# A nanobody against the loops and helix end of a MoaD/ThiS protein

A surface rich in glycine, alanine and proline offers a binder few large side chains to grip, so recognition has to draw on exposed backbone, small nonpolar patches and scattered charges. This site on a MoaD/ThiS family protein from Chloroflexota posed that problem for a nanobody.

Target sequence: MEIEVKLYGQLRRYRPEGATGAAHQPFAWPLTAGDTAVSLAQALGIPDGLVNAVAVNGTAVQPDTPLHPGDKVSLFPPSAGGV

Starting nanobody: EVQLVESGGGVVQPGGSLRLSCAASGFTVSKYPMYWYRQAAGIERELIASIIRDGSTNYVDSVKGRFTISRDNSENTMYLQMNSLRAEDTGLYYCAAITPSESNPSRLKRYWGQGTLVTVSS

A model of the two together, with the target as the first chain:
Amino acid sequence: MEIEVKLYGQLRRYRPEGATGAAHQPFAWPLTAGDTAVSLAQALGIPDGLVNAVAVNGTAVQPDTPLHPGDKVSLFPPSAGGV
Amino acid sequence: EVQLVESGGGVVQPGGSLRLSCAASGFTVSKYPMYWYRQAAGIERELIASIIRDGSTNYVDSVKGRFTISRDNSENTMYLQMNSLRAEDTGLYYCAAITPSESNPSRLKRYWGQGTLVTVSS
Repeated sequence: MEIEVKLYGQLRRYRPEGATGAAHQPFAWPLTAGDTAVSLAQALGIPDGLVNAVAVNGTAVQPDTPLHPGDKVSLFPPSAGGV
Repeated sequence: EVQLVESGGGVVQPGGSLRLSCAASGFTVSKYPMYWYRQAAGIERELIASIIRDGSTNYVDSVKGRFTISRDNSENTMYLQMNSLRAEDTGLYYCAAITPSESNPSRLKRYWGQGTLVTVSS
């Protein structure tokens, strides 16, 4: 069971080793029951405070919203760096 | 074949220390992100610590300052040093890694160890 993750701006440096595709493209990520954007960011090694906003399937959500198989998850940094 | 084998669990008093090991085979521990999870009775498995390729670590608040994740490339082994243990740290501890799938190398897969039991009791 997987989600699709897209990292924006400076968050792209946290793309995991072994993920296929270019840095700006989404990648598949194995989901564990109970995962949220908070635990996803931790698993990707993103420092606390560097995820400013989360979207799931095109809708802004709270970072602690549970994720489900097939979700398209976007993580955005603070706006100073842009896209 | 990717394998992860945990060891080092046991019974310890509150305030005590324990070091868990996760011996890996089938991949290089420094190349891929690795994790410790714990599972208390009746609760979902919880991510508690992570280490990624560049050596950066993350911890959940409940263990921050008490637990330290590390790895030794010469032993191909990841560790969890647990200090100042509390009763709520009791549970089954799993290591995990995310690597390309052996059956489909274009996809990432999470691999699990079998778990090692930590009991903190007075």

Residues are numbered sequentially along each chain, without an antibody numbering scheme. Every structure was modeled, and every binding outcome was a prediction from the modeled interface rather than a measurement.

At the start, the nanobody's CDR2 lay against the end of a target helix, around Gln42 to Gly45. CDR3 covered the target's Trp29 and Pro30 and reached the loop from Pro16 to Ala19. Binder residues Arg53, Lys64 and Arg107 formed salt bridges with target Glu17, Asp48 and Glu2, respectively. Each candidate was made from the running best and compared with it.

## The helix end and the surface around Trp29

The first candidate carried N58Y in CDR2 and was predicted to bind worse than the start. Asn58 had only grazed target Gln42, Gly45 and Ile46, whereas tyrosine rested against Gln42 and hydrogen-bonded to it. These closer contacts did not explain the decline, and the substitution was dropped.

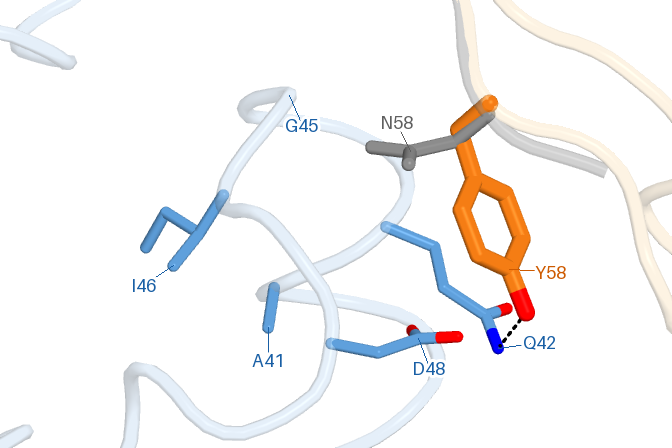
N58Y is shown near target Gln42, Gly45 and Ile46, with the old side chain gray, the new one orange and target residues blue. Each close-up shows one of several predicted models, with close polar atoms joined by dashes; the discussion ignores those that don't recur across predictions.

With L108V in CDR3, computed binding went down sharply. Leu108 had spanned target Pro16, Gly18, Ala19 and Trp29, but the valine design could not be placed reliably on the target. Valine is shorter and branches nearer the backbone, so it may have been unable to reach both loop and strand. Leucine stayed.

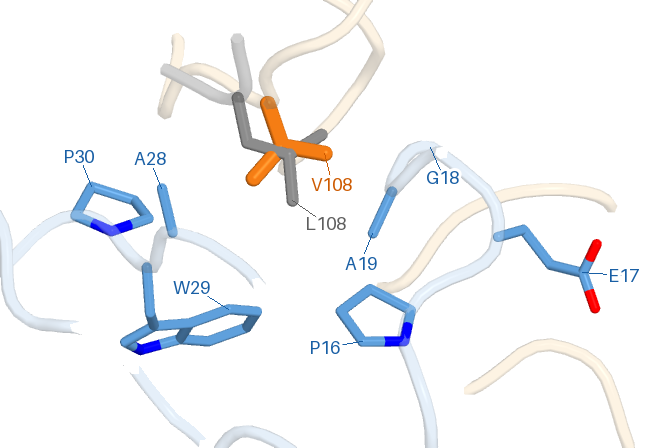
L108V is shown with the target's Pro16 to Ala19 loop and Trp29.

I98V, also in CDR3, outperformed the start in silico and became the running best. Both isoleucine and valine lay against target Trp29 and Pro30, so the contacts offered no clear reason. Perhaps the smaller side chain covered the same nonpolar rings with less crowding.

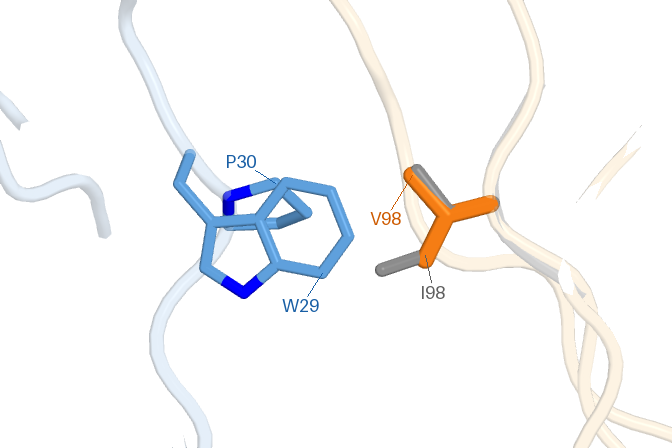
I98V is shown beside target Trp29 and Pro30.

On that background, I52Y in CDR2 left computed binding about level and was not kept. Tyrosine preserved isoleucine's contact with target Gly45 and added a hydrogen bond to the backbone of Gln42, while binder Lys31 lost its contact with target Glu17. A new hydrogen bond often gains little, because both partners must first give up water.

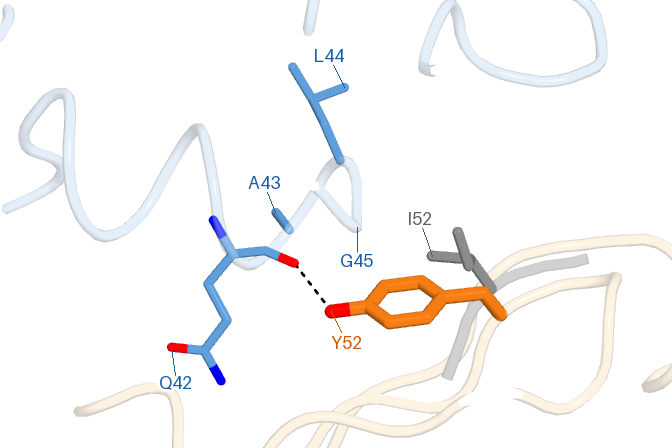
I52Y is shown against target Gln42, Ala43, Leu44 and Gly45.

## The acidic residues and the Pro16 loop

Two CDR3 substitutions together, R107Y and L108Y, were predicted to diminish binding greatly. Previously Arg107 had paired with target Glu2, and Leu108 had bridged the target's loop and Trp29. The new complex was too uncertain for its contacts to be read, and neither substitution could be blamed alone.

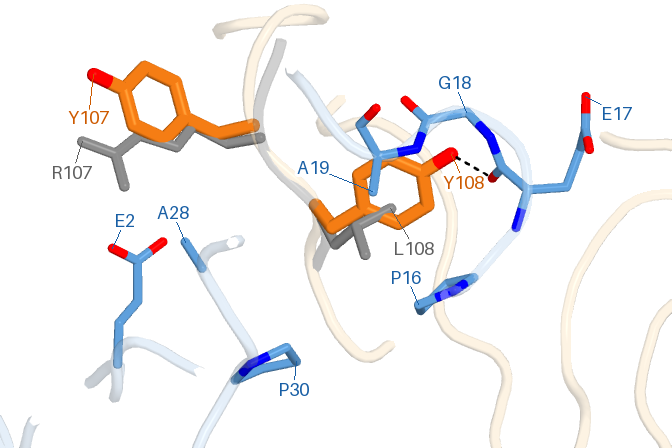
R107Y and L108Y are shown with target Glu2, the Pro16 to Ala19 loop and Pro30.

The next candidate combined R107L with L108Y and was far less likely to bind, by the model, than the running best. Again no dependable arrangement replaced the original salt bridge and leucine contacts. The bulky Tyr108 shared by both pairs was a plausible cause, though it was never tested alone. Neither pair was carried forward.

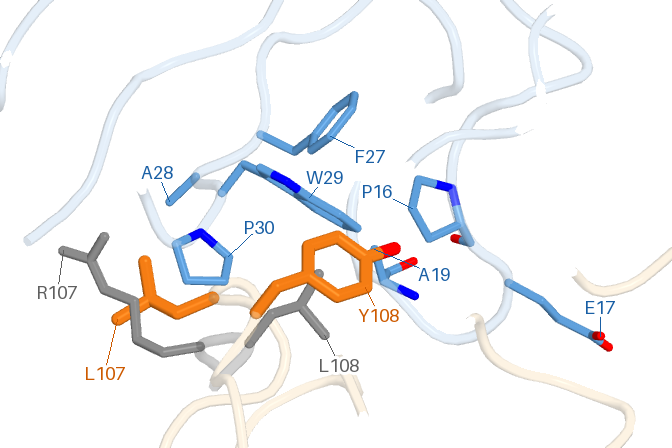
R107L and L108Y are shown near target Pro16, Ala19, Phe27 and Trp29.

R107G on its own underperformed badly in silico and was discarded. Glycine made no lasting contact in place of the salt bridge to target Glu2, and binder Lys31 came away from target Glu17. Glycine removes the entire side chain and frees the backbone, so a loosened CDR3 may have mattered more than the missing charge.

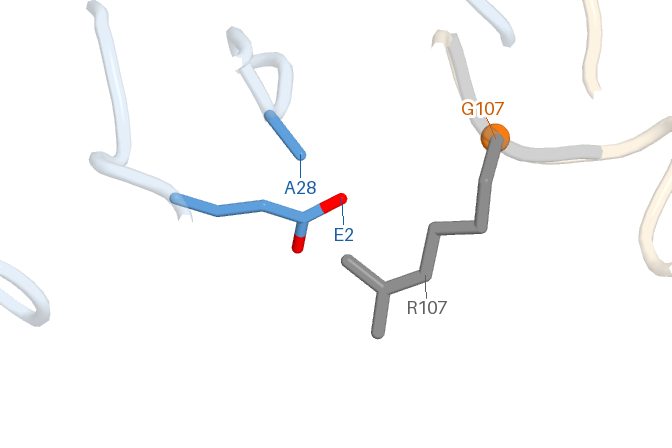
R107G is shown with target Glu2 and Ala28.

In CDR1, K31N made no appreciable difference to predicted binding. Lysine had leaned on target Glu17, which asparagine scarcely reached, suggesting that this contact contributed little. The running best still carried only I98V.

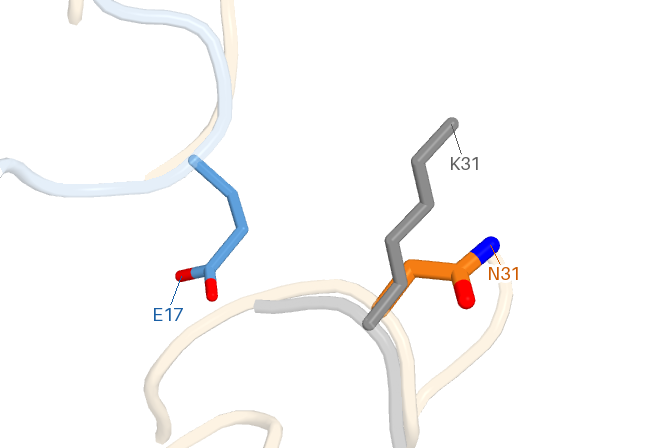
K31N is shown next to target Glu17.

## CDR2 along Gln42 to Gly45

N58I was predicted to boost binding and joined I98V in the running best. In the preceding design Asn58 had rested on target Gln42, while isoleucine covered both Gln42 and Gly45. Glycine leaves its backbone accessible, and a compact, branched hydrocarbon probably fitted that surface without the cost of burying a polar amide.

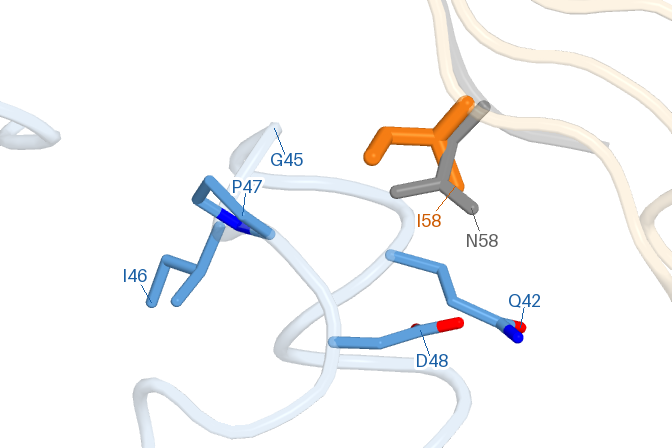
N58I is shown with target Gln42 and Gly45 to Asp48.

Computed binding went up with V29F and I52F together, and both were carried forward. Position 29 in CDR1 made no persistent target contact as either valine or phenylalanine. Ile52 had touched only target Gly45, whereas Phe52 spread across Ala43, Leu44 and Gly45, although binder Ser50 lost its hydrogen bond to the target's Gln42 backbone. A flat ring covering the helix end was a reasonable explanation, but an indirect effect of Phe29 could not be excluded.

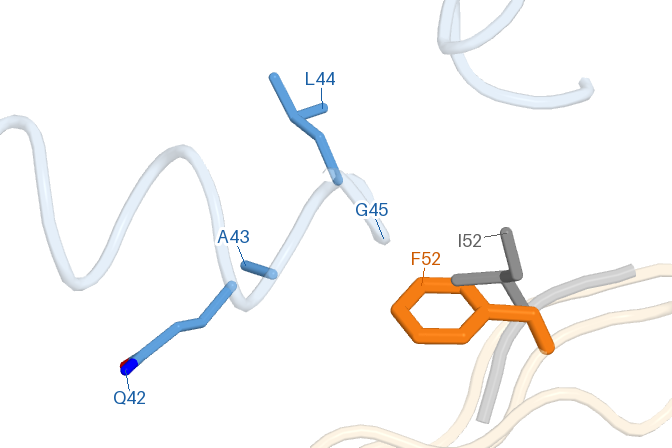
I52F is shown against target Gln42, Ala43, Leu44 and Gly45.

The candidate with I58Y was predicted to bind worse, so Ile58 remained. Tyrosine kept the contact with target Gln42 and added a hydrogen bond to it, but gave up Gly45. It had now fallen behind both asparagine and isoleucine, which suggested that its large ring suited this position poorly.

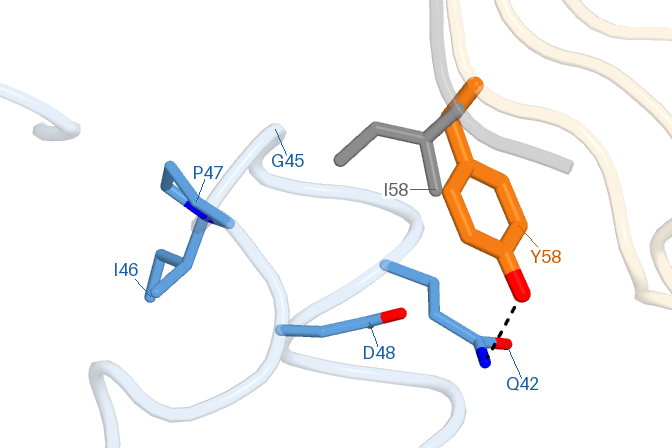
I58Y is shown near target Gln42, Gly45, Ile46 and Pro47.

## Contacts around Glu17, Glu2 and Gln42

L108H sent computed binding down steeply and was rejected. Histidine kept leucine's contacts with target Pro16, Ala19 and Trp29, lost Gly18, and hydrogen-bonded to the Glu17 backbone. Binder Pro100 and Ser106 also gained contacts with target Gly18 and Thr20, respectively. These additions apparently could not compensate for placing a rigid, polar ring where leucine had fitted.

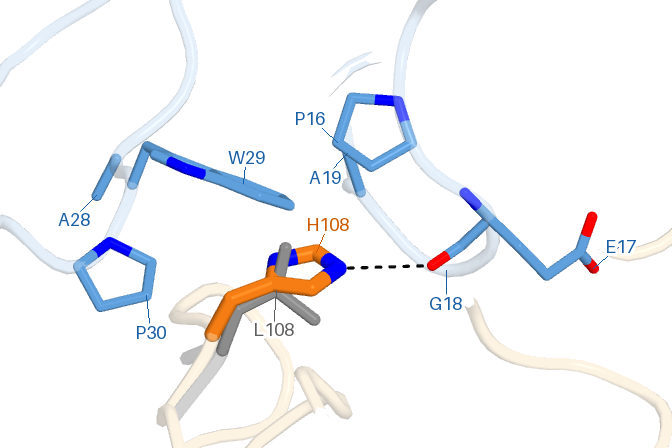
L108H is shown with target Pro16, Glu17, Gly18, Ala19 and Trp29.

A candidate bearing K31H was about as likely to bind, by the model, as the running best, and was not adopted. Histidine only brushed target Glu17, where lysine had made closer contact. As with asparagine, the result pointed to a tolerant position.

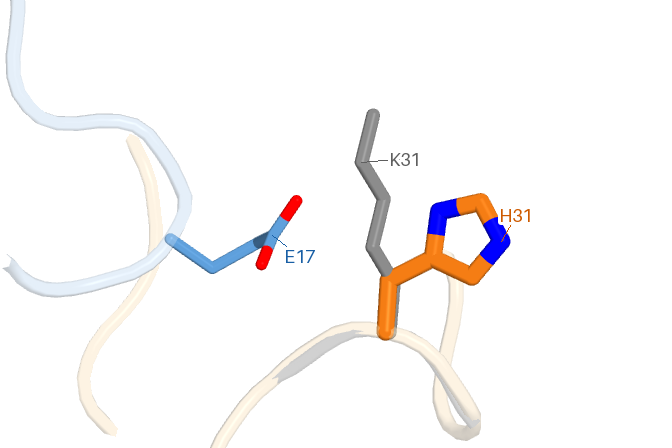
K31H is shown beside target Glu17.

With R107I, computed binding held roughly steady, and Arg107 was retained. The salt bridge to target Glu2 gave way to a marginal contact, so the charge pair appeared dispensable in this background. Set beside the glycine result, this suggested that a substantial side chain mattered more than a positive one, perhaps by supporting the shape of CDR3.

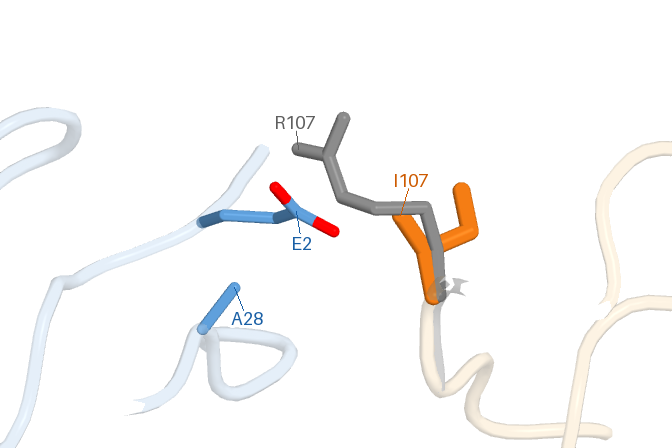
R107I is shown with target Glu2 and Ala28.

L108E was predicted to diminish binding severely and was set aside. Glutamate touched target Gly18, Trp29 and Pro30 and hydrogen-bonded to the Ala19 backbone, but lacked leucine's packing against Pro16 and Ala19. Binder Arg107 settled against target Glu2, while binder Lys31 and Tyr32 both lost target Glu17. A carboxylate was probably costly to bury on this largely nonpolar patch, especially near another acid.

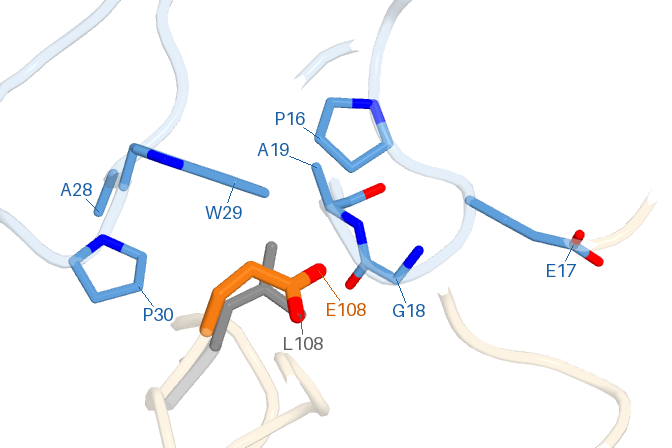
L108E is shown near the target's Pro16 to Ala19 loop, Trp29 and Pro30.

Together, I58N and R107S underperformed in silico, leaving the running best unchanged. Asn58 lay against target Gln42 and hydrogen-bonded to its backbone but lacked isoleucine's contact with Gly45. Ser107 hardly reached target Glu2, arginine's former partner. The decline agreed with the earlier preference for Ile58, although the shares of the two substitutions could not be separated.

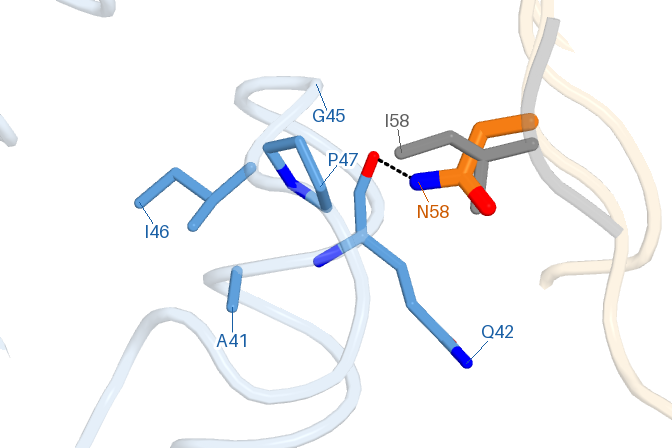
I58N is shown with target Ala41, Gln42, Gly45, Ile46 and Pro47.

## The interface as a whole

The best design overall carried V29F, I52F, N58I and I98V. It was predicted to bind far better than the start, and its interface was modeled with confidence.

Final nanobody: EVQLVESGGGVVQPGGSLRLSCAASGFTFSKYPMYWYRQAAGIERELIASIFRDGSTIYVDSVKGRFTISRDNSENTMYLQMNSLRAEDTGLYYCAAVTPSESNPSRLKRYWGQGTLVTVSS

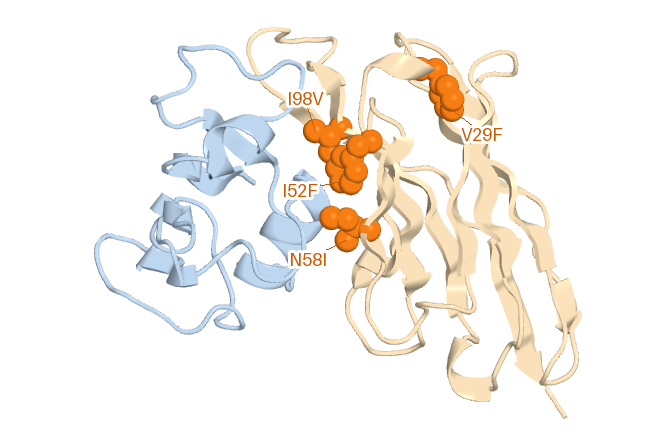
The whole final complex is shown with the target pale blue, the binder pale orange and the side chains that differ from the start as orange spheres.

The predictions favored nonpolar side chains of well-matched size on two patches. Between the target's Pro16 loop and Trp29, binder position 108 called for leucine, and against target Trp29 and Pro30, position 98 did better with valine than isoleucine. At the helix end, the model preferred isoleucine at binder position 58 and phenylalanine at 52, the latter tested only alongside Phe29.

Binder position 107 accepted arginine or isoleucine, and position 31 tolerated both replacements tried. Binder Tyr35 and Arg110 kept their hydrogen bonds to the target backbone, and Arg53 its salt bridge to target Glu17, but their importance went untested.

The predictions argued against shorter, polar or charged residues at 108, and probably bulky aromatic ones too, as well as glycine at 107 and tyrosine at 58. No candidate that added a hydrogen bond improved computed binding, so on this surface the model appeared to favor close nonpolar fit over extra polar contacts.